# A helical minibinder on a fimbrial adhesion domain

The starting design is a 69-residue minibinder that lays two helices, and the loop between them, across the strands and loops of its target, a fimbrial-type adhesion domain-containing protein from Gammaproteobacteria. All the structures here are computer models, and the binding outcomes are predicted from them rather than measured.

Target sequence: MKLTKIAAVVILAGTLSSFAQAQDQGHGSVTFTGSIIDAACSIANGKQDVYLGEISNAALAANSNTGNSTPVNFTIDLQNCDASAGHVSTTFSGAVDANDTTKTHLGITGTGSGAGIVLTDGAGKPITLGAATAPQDLQEGNNTLLFSAYLQGDGASAVIVPGEFTAIADFTLDYN

Starting design: SKARLEQELAFYRKMLELVKKQAAAGLMTKSQARVNLKNYQKKLEKAEDPELKEVFRQQIQFYEEFLAQ

Folding the sequences together gives this model.
Amino acid sequence: MKLTKIAAVVILAGTLSSFAQAQDQGHGSVTFTGSIIDAACSIANGKQDVYLGEISNAALAANSNTGNSTPVNFTIDLQNCDASAGHVSTTFSGAVDANDTTKTHLGITGTGSGAGIVLTDGAGKPITLGAATAPQDLQEGNNTLLFSAYLQGDGASAVIVPGEFTAIADFTLDYN
Amino acid sequence: SKARLEQELAFYRKMLELVKKQAAAGLMTKSQARVNLKNYQKKLEKAEDPELKEVFRQQIQFYEEFLAQ
């Protein structure tokens, strides 16, 4: 029996289910998240949503579908870095854009297609997905790792389809 | 440190240069400008270094002028 059949049993009592929801006088949840790390610093903004805005098709279609959207910057904010923190490199991981022949861009999902996400480091250099960035010097206390993100069209054979998109990248910090 | 500040300043100045080129080419949307304006306004509120503040004000002024068109 599938989940929809279980839900259908609840819905078969349909008006009672509606009344049960209407009689809910209050409940909620509290989510506690965090990490236990073996690292020189703590991360202040470990989860973040970066909104790229509405991107013109013309920006991506430029230069035979290799055009870039306006970049949006974002940071990884480190706190309480130990005096011995030294250097840090960042690796971004996620689903690779299957239509990017270099296999370095982050793939998108949704109704929009024909582009992938390019990430850059603090020098403005494109980051290869899965490869560590150049090491960045850390100071004791607070440090800010600078990045940017933009869409880039998938190239001459791309079919750029307007629509919504989402992508997910994880990052890993390597302290040396 | 001074080296770290110089890297941050260079980053934001390069970003401004890039977005000016995109705007001049007609490739930047008002939605994208609003995203970046909001981000730089937040950065300006938290910034302590006078040079960083100035760079953020330059970014903000650019996007406000773009949005006013």

The binder's first helix runs from target Leu146 toward Thr70 and Pro71. Its connecting loop rests by target Ser56, Ala58 and Ala59, and its second helix returns past target Glu54, Val72 and Asn73. Each candidate is made from the baseline, meaning the best design so far, and its changes carry forward only if it becomes the new baseline.

## The helix faces

The first candidate changes serine 1 to leucine and phenylalanine 11 to methionine. The backbone of Ser1, at the binder's tip, hydrogen-bonds to target Gln139, while Phe11, on the first helix, sits against target Asn73, Gly122, Leu146 and Phe147. In simulations, this variant binds far less favorably than the baseline. It has no reliably modeled position on the target. Losing the broad aromatic ring is a plausible cause, but the effects of the two changes cannot be separated.

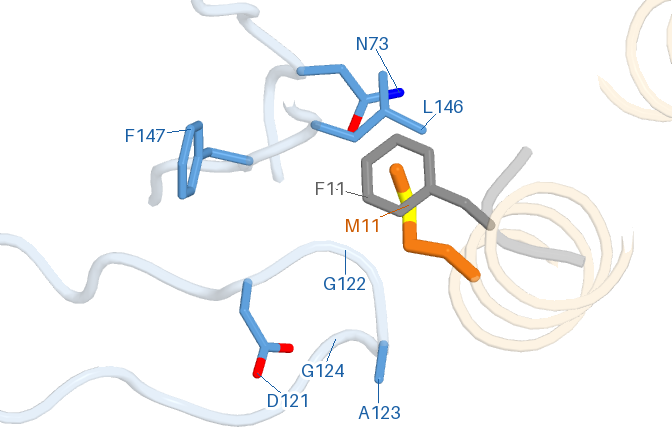
Phenylalanine 11 to methionine, with the old side chain in gray, the new one in orange, and target residues including Asn73, Gly122, Leu146 and Phe147 in blue. These views use one predicted model apiece and draw its polar contacts as dashes; the text counts only contacts that most of the models share.

On the second helix, the next change is valine 35 to alanine. The valine rests on target Tyr51 and Val72. This change is predicted to reduce affinity relative to the baseline. The modeled arrangement is uncertain, though alanine may simply be too short to reach these hydrophobic neighbors.

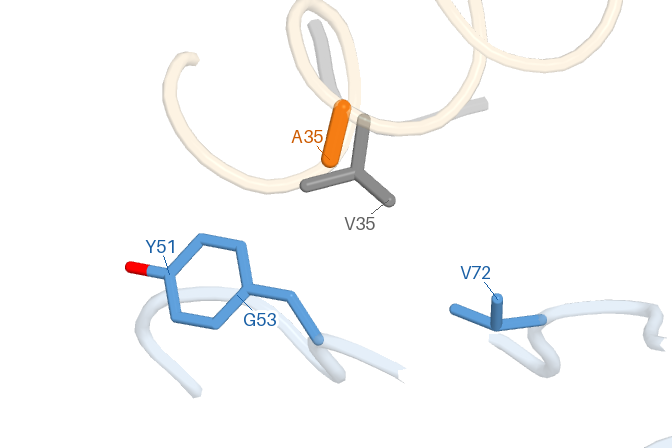
Valine 35 to alanine, beside target Tyr51, Gly53 and Val72.

Back on the first helix, tyrosine 12 to valine replaces a ring that leans on target Leu146. When modeled, the change appears to impair binding. No dependable placement emerges, so it is only an inference that a short, branched side chain covers the leucine less well.

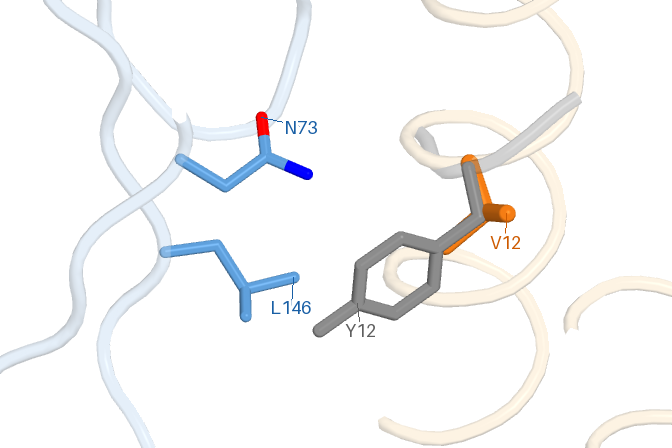
Tyrosine 12 to valine, near target Asn73 and Leu146.

## Around target Thr70

Glutamine 32 to glutamate alters a residue early in the second helix that lies against target Gly53, Glu54, Ile55 and Thr70. One would expect this variant to bind much more tightly, and it becomes the baseline. Glu32 still touches Ile55 and Thr70, and now hydrogen-bonds to both the backbone and the side chain of Thr70, while binder Gln22 gives up its own bonds to that residue. Glutamate has nearly the shape of glutamine, but its charged carboxylate is a stronger acceptor, which probably suits the threonine's backbone NH and hydroxyl.

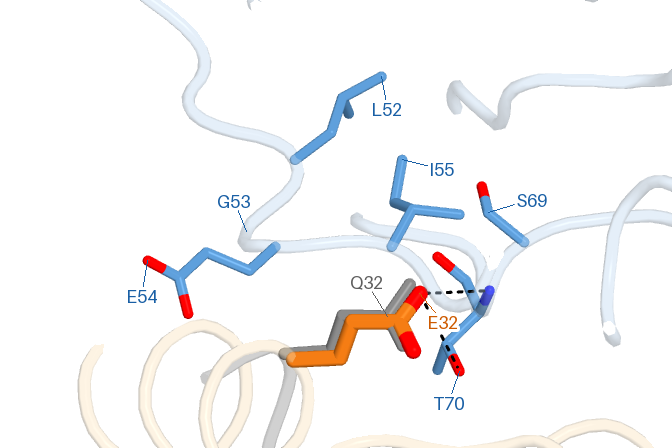
Glutamine 32 to glutamate, among target Gly53, Glu54, Ile55 and Thr70.

Next comes glutamine 22 to phenylalanine, near the end of the first helix, where the glutamine hydrogen-bonds to the backbone of target Asn68. In the simulated complex, binding is far less favorable than for the baseline. The ring lies against target Asn68, Ser69 and Thr70 but cannot supply that bond. Elsewhere, binder Thr29 gains contact with target Ile55, and binder Arg4 loses a hydrogen bond to target Asn143. Added bulk seems a poor trade for a polar link to this loop.

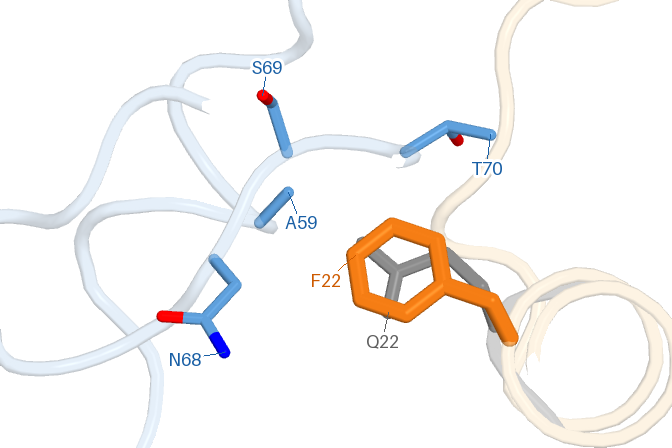
Glutamine 22 to phenylalanine, beside target Asn68, Ser69 and Thr70.

Another candidate pairs methionine 28 to asparagine with lysine 43 to serine. Met28, in the connecting loop, touches target Thr70, and Lys43, on the second helix, hydrogen-bonds to target Asn73. Together the changes are predicted to lower affinity. Asn28 forms a hydrogen bond to Thr70, and the backbone of binder Leu27 bonds to target Ser56. However, Ser43 makes no lasting contact, and binder Val19 parts from target Pro71. The new bonds apparently do not repay the losses, and either change could be responsible.

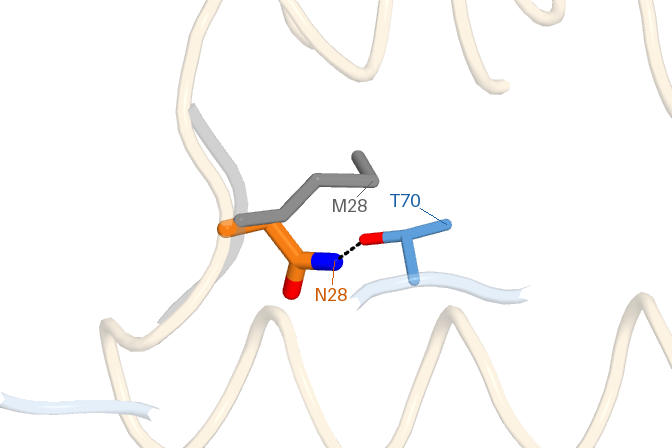
Methionine 28 to asparagine, next to target Thr70.

## The patch at target Leu146

Tyrosine 12 to asparagine puts a small polar group in place of the ring resting on target Leu146. In the model, this appears to impair binding severely. Asn12 only grazes target Asn73. Binder Ser1 and Lys43 lose their hydrogen bonds to target Gln139 and Asn73, respectively, and binder Val19 leaves target Pro71. Such scattered losses suggest that the tyrosine helps seat the whole binder.

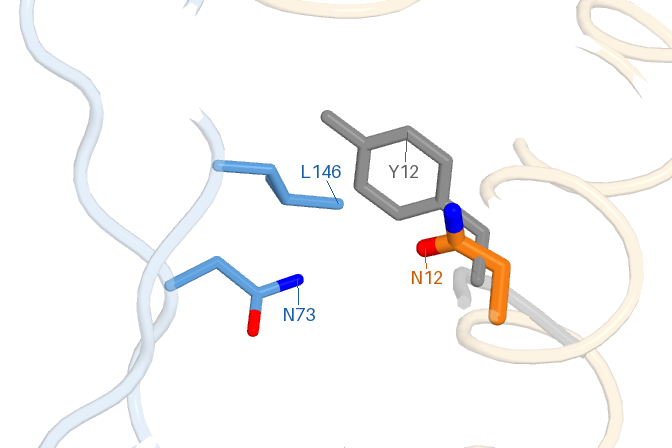
Tyrosine 12 to asparagine, with target Asn73 and Leu146.

Next door, phenylalanine 11 to isoleucine replaces the ring that spans target Asn73, Gly122, Leu146 and Phe147. This variant would be expected to bind much more weakly than the baseline. Its position on the target is unresolved, but this time the change at position 11 stands alone. Since isoleucine is also hydrophobic, the site probably depends on the ring's size and flat shape.

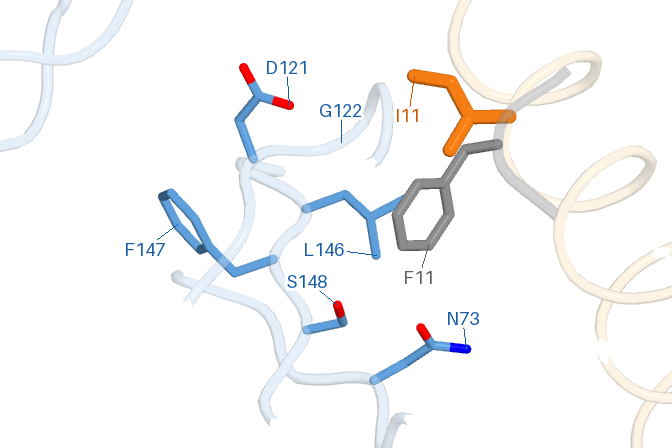
Phenylalanine 11 to isoleucine, among target Asn73, Gly122, Leu146 and Phe147.

## The target backbone from Asn68 to Pro71

Glutamine 22 to leucine swaps the amide that bonds to the backbone of target Asn68 for a hydrocarbon of similar size. Simulations have this variant binding less favorably than the baseline. Leu22 touches target Thr70 and binder Leu18 meets target Pro71, but binder Ser1 loses its backbone bond to target Gln139, and binder Glu8 and Val19 come away from target Leu146 and Thr70. With both leucine and phenylalanine falling short, the glutamine's hydrogen bond looks important.

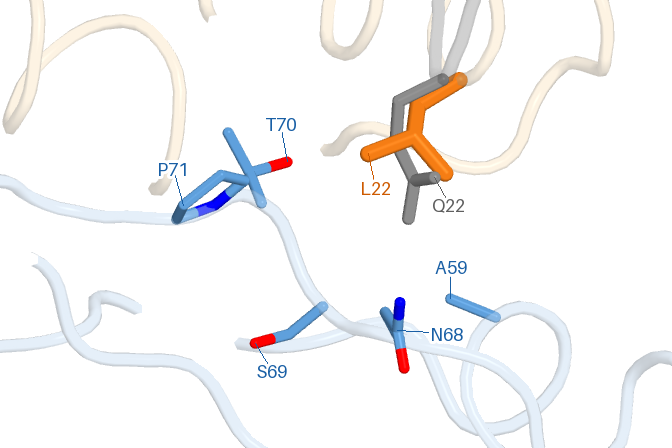
Glutamine 22 to leucine, near target Asn68, Thr70 and Pro71.

On the second helix, asparagine 36 to valine changes a residue that hydrogen-bonds to the backbone of target Pro71. The prediction is a large drop in affinity. Val36 makes only glancing contact with target Pro71 and Val72, while binder Tyr12 slips off target Leu146 and binder Val19 off target Thr70. A proline's backbone offers only its carbonyl for hydrogen bonding, so this position likely needs a donor, which valine's side chain lacks.

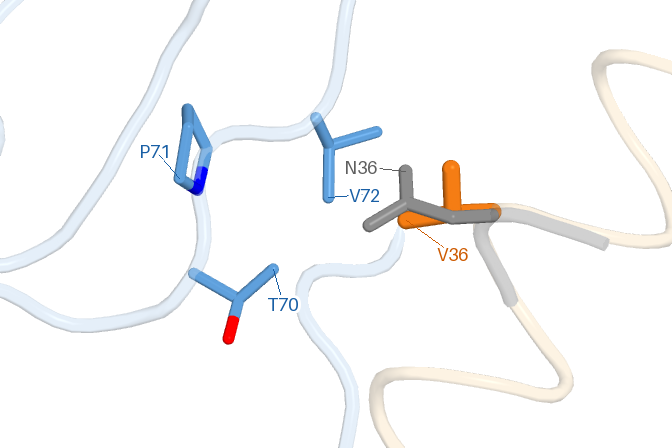
Asparagine 36 to valine, facing target Thr70, Pro71 and Val72.

## The start of each helix

Arginine 4 to glutamine and glutamine 7 to arginine come together, early in the first helix. In the baseline, Arg4 hydrogen-bonds to target Gln139 and Asn143, while Gln7 has no consistent partner on the target. Modeled as a pair, the changes appear to enhance binding, and both enter the baseline. Gln4 rests against Gln139 and Asn143, and Arg7 lies along target Gln136 and bonds to the backbone of target Asp137. Binder Ser1 adds a side-chain bond to Gln139. Arginine's long reach may help engage this target loop, though neither change can be credited alone.

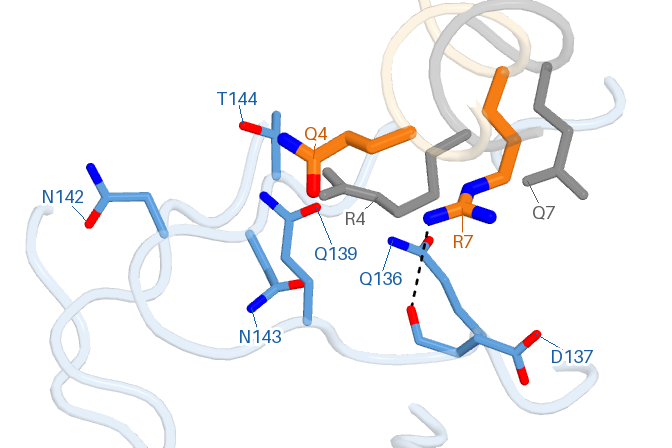
Arginine 4 to glutamine and glutamine 7 to arginine, by target Gln136, Asp137, Gln139 and Asn143.

Glutamate 32 to tyrosine replaces the second-helix residue that touches target Ile55 and hydrogen-bonds to target Thr70. One would expect far weaker binding than with the baseline. The model cannot place this binder with any certainty. Presumably the large ring fits poorly where glutamine and glutamate both fit, and it cannot reproduce the carboxylate's bonding.

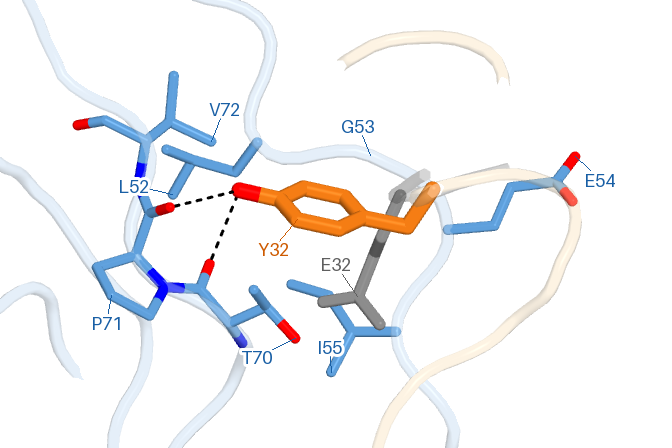
Glutamate 32 to tyrosine, among target Glu54, Ile55, Thr70 and Pro71.

## The target loops at Gly124 and Asn68

Lysine 14 to histidine changes a first-helix residue that, in the current baseline, lies against target Gly124. In simulations, the variant binds about as favorably as the baseline, so lysine stays. His14 only brushes Gly124, while binder Met15 picks up contact with target Asn73. The lysine's charge seems not to be essential here.

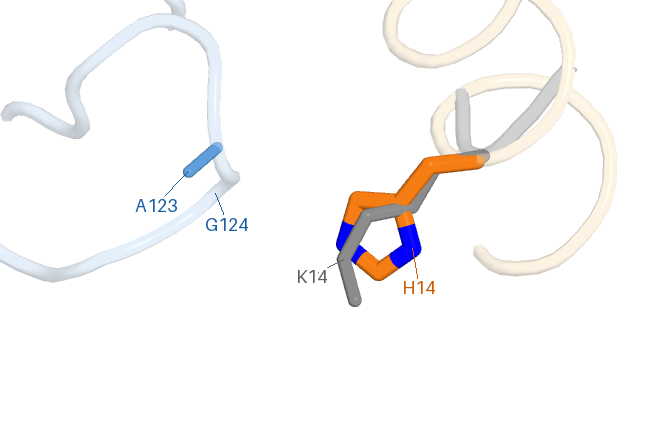
Lysine 14 to histidine, beside target Ala123 and Gly124.

In the connecting loop, methionine 28 to arginine replaces a side chain that covers target Thr70. This is predicted to reduce affinity. Arg28 hydrogen-bonds to the backbone of target Asn68, but binder Gln22 loses its bond there, and both it and binder Val19 lose contact with Thr70. The arginine may be taking over a neighbor's partner at the cost of the surrounding packing.

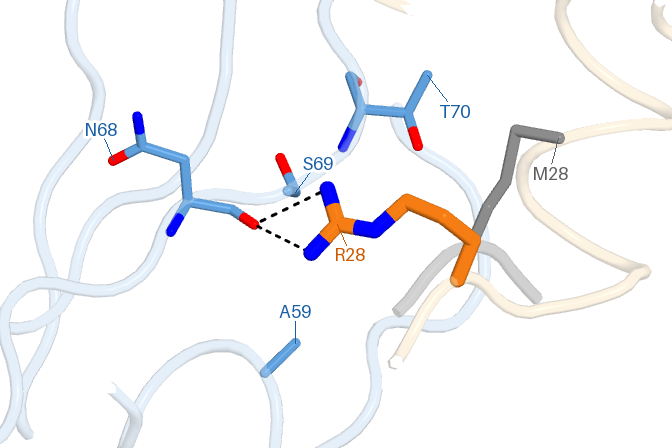
Methionine 28 to arginine, near target Asn68, Ser69 and Thr70.

Lysine 14 to methionine exchanges the side chain lying on target Gly124 for an uncharged one of similar length. The modeled change appears to enhance binding, and it joins the baseline. Met14 contacts both target Ala123 and Gly124, and binder Met15 again reaches target Asn73. Because that Met15 contact also arises with histidine, without benefit, the likelier explanation is the fit of a flexible, nonpolar chain against these small loop residues.

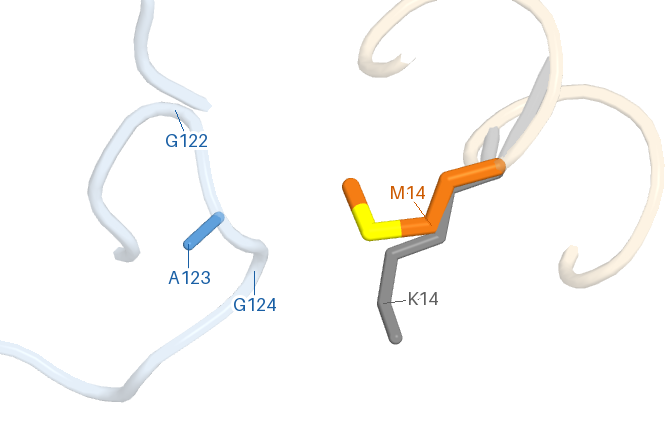
Lysine 14 to methionine, against target Gly122, Ala123 and Gly124.

## Between target Gln136 and Leu146

This candidate combines arginine 7 to tyrosine with tyrosine 12 to arginine. In the baseline, Arg7 rests on target Gln136 and Tyr12 on target Leu146. The simulated variant binds far less favorably. Tyr7 touches target Gly122, Gln136 and Leu146 and bonds to the Gly122 backbone, but Arg12 merely skims target Asn73, Thr75 and Leu146. Binder Thr29 gains contact with target Ile55, while binder Lys43 loses its bond to Asn73. The other replacements of Tyr12 make its loss a reasonable suspect, although position 7 may contribute too.

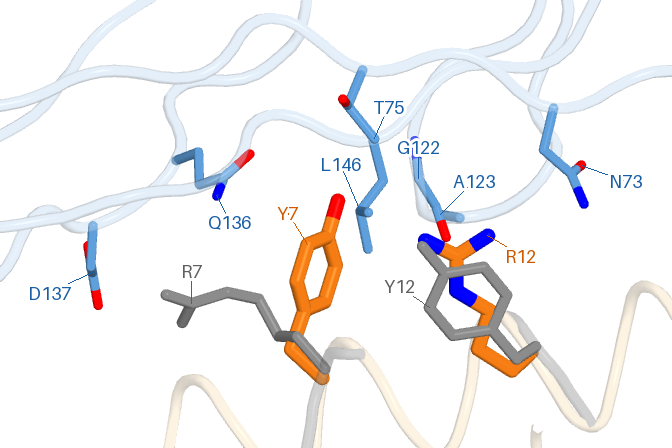
Arginine 7 to tyrosine and tyrosine 12 to arginine, with target Asn73, Gly122, Gln136 and Leu146.

## The whole interface

The best design in the series carries arginine 4 to glutamine, glutamine 7 to arginine, lysine 14 to methionine and glutamine 32 to glutamate. It is predicted to bind far better than the starting design, and its interface is modeled with confidence.

Final design: SKAQLERELAFYRMMLELVKKQAAAGLMTKSEARVNLKNYQKKLEKAEDPELKEVFRQQIQFYEEFLAQ

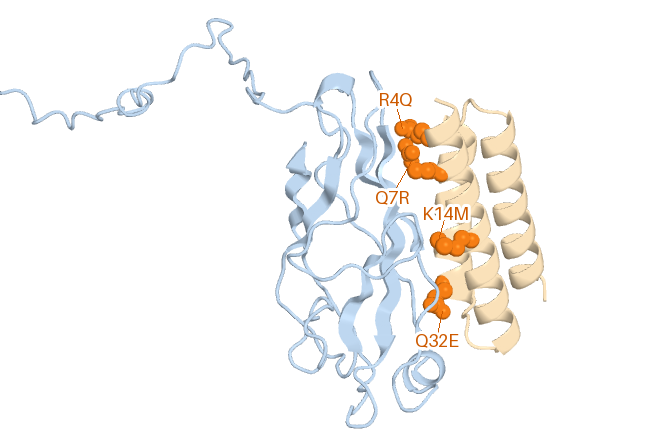
The final complex, with the target in pale blue, the binder in pale orange and the side chains that differ from the start as orange spheres.

The predictions favor a binder with a well-packed, largely nonpolar center. That means aromatic rings at positions 11 and 12 over target Leu146, valine rather than alanine at 35 against target Tyr51 and Val72, and methionines at 14, on target Ala123 and Gly124, and at 28, on target Thr70.

Around that center, they favor polar side chains matched to the target's backbone: binder Glu32 for target Thr70, binder Gln22 for target Asn68, and binder Asn36 for target Pro71. Binder Gln4 and Arg7 are favored as a pair beside target Gln136 and Gln139. Binder Lys43 looks worth keeping for its bond to target Asn73, though it is never changed alone.

The changes to avoid, by these predictions, are removing either aromatic ring, making positions 22 or 36 hydrophobic, and putting a bulky ring at 32. A new hydrogen bond is also no guarantee of progress, as position 28 suggests, when it comes at the expense of nearby packing.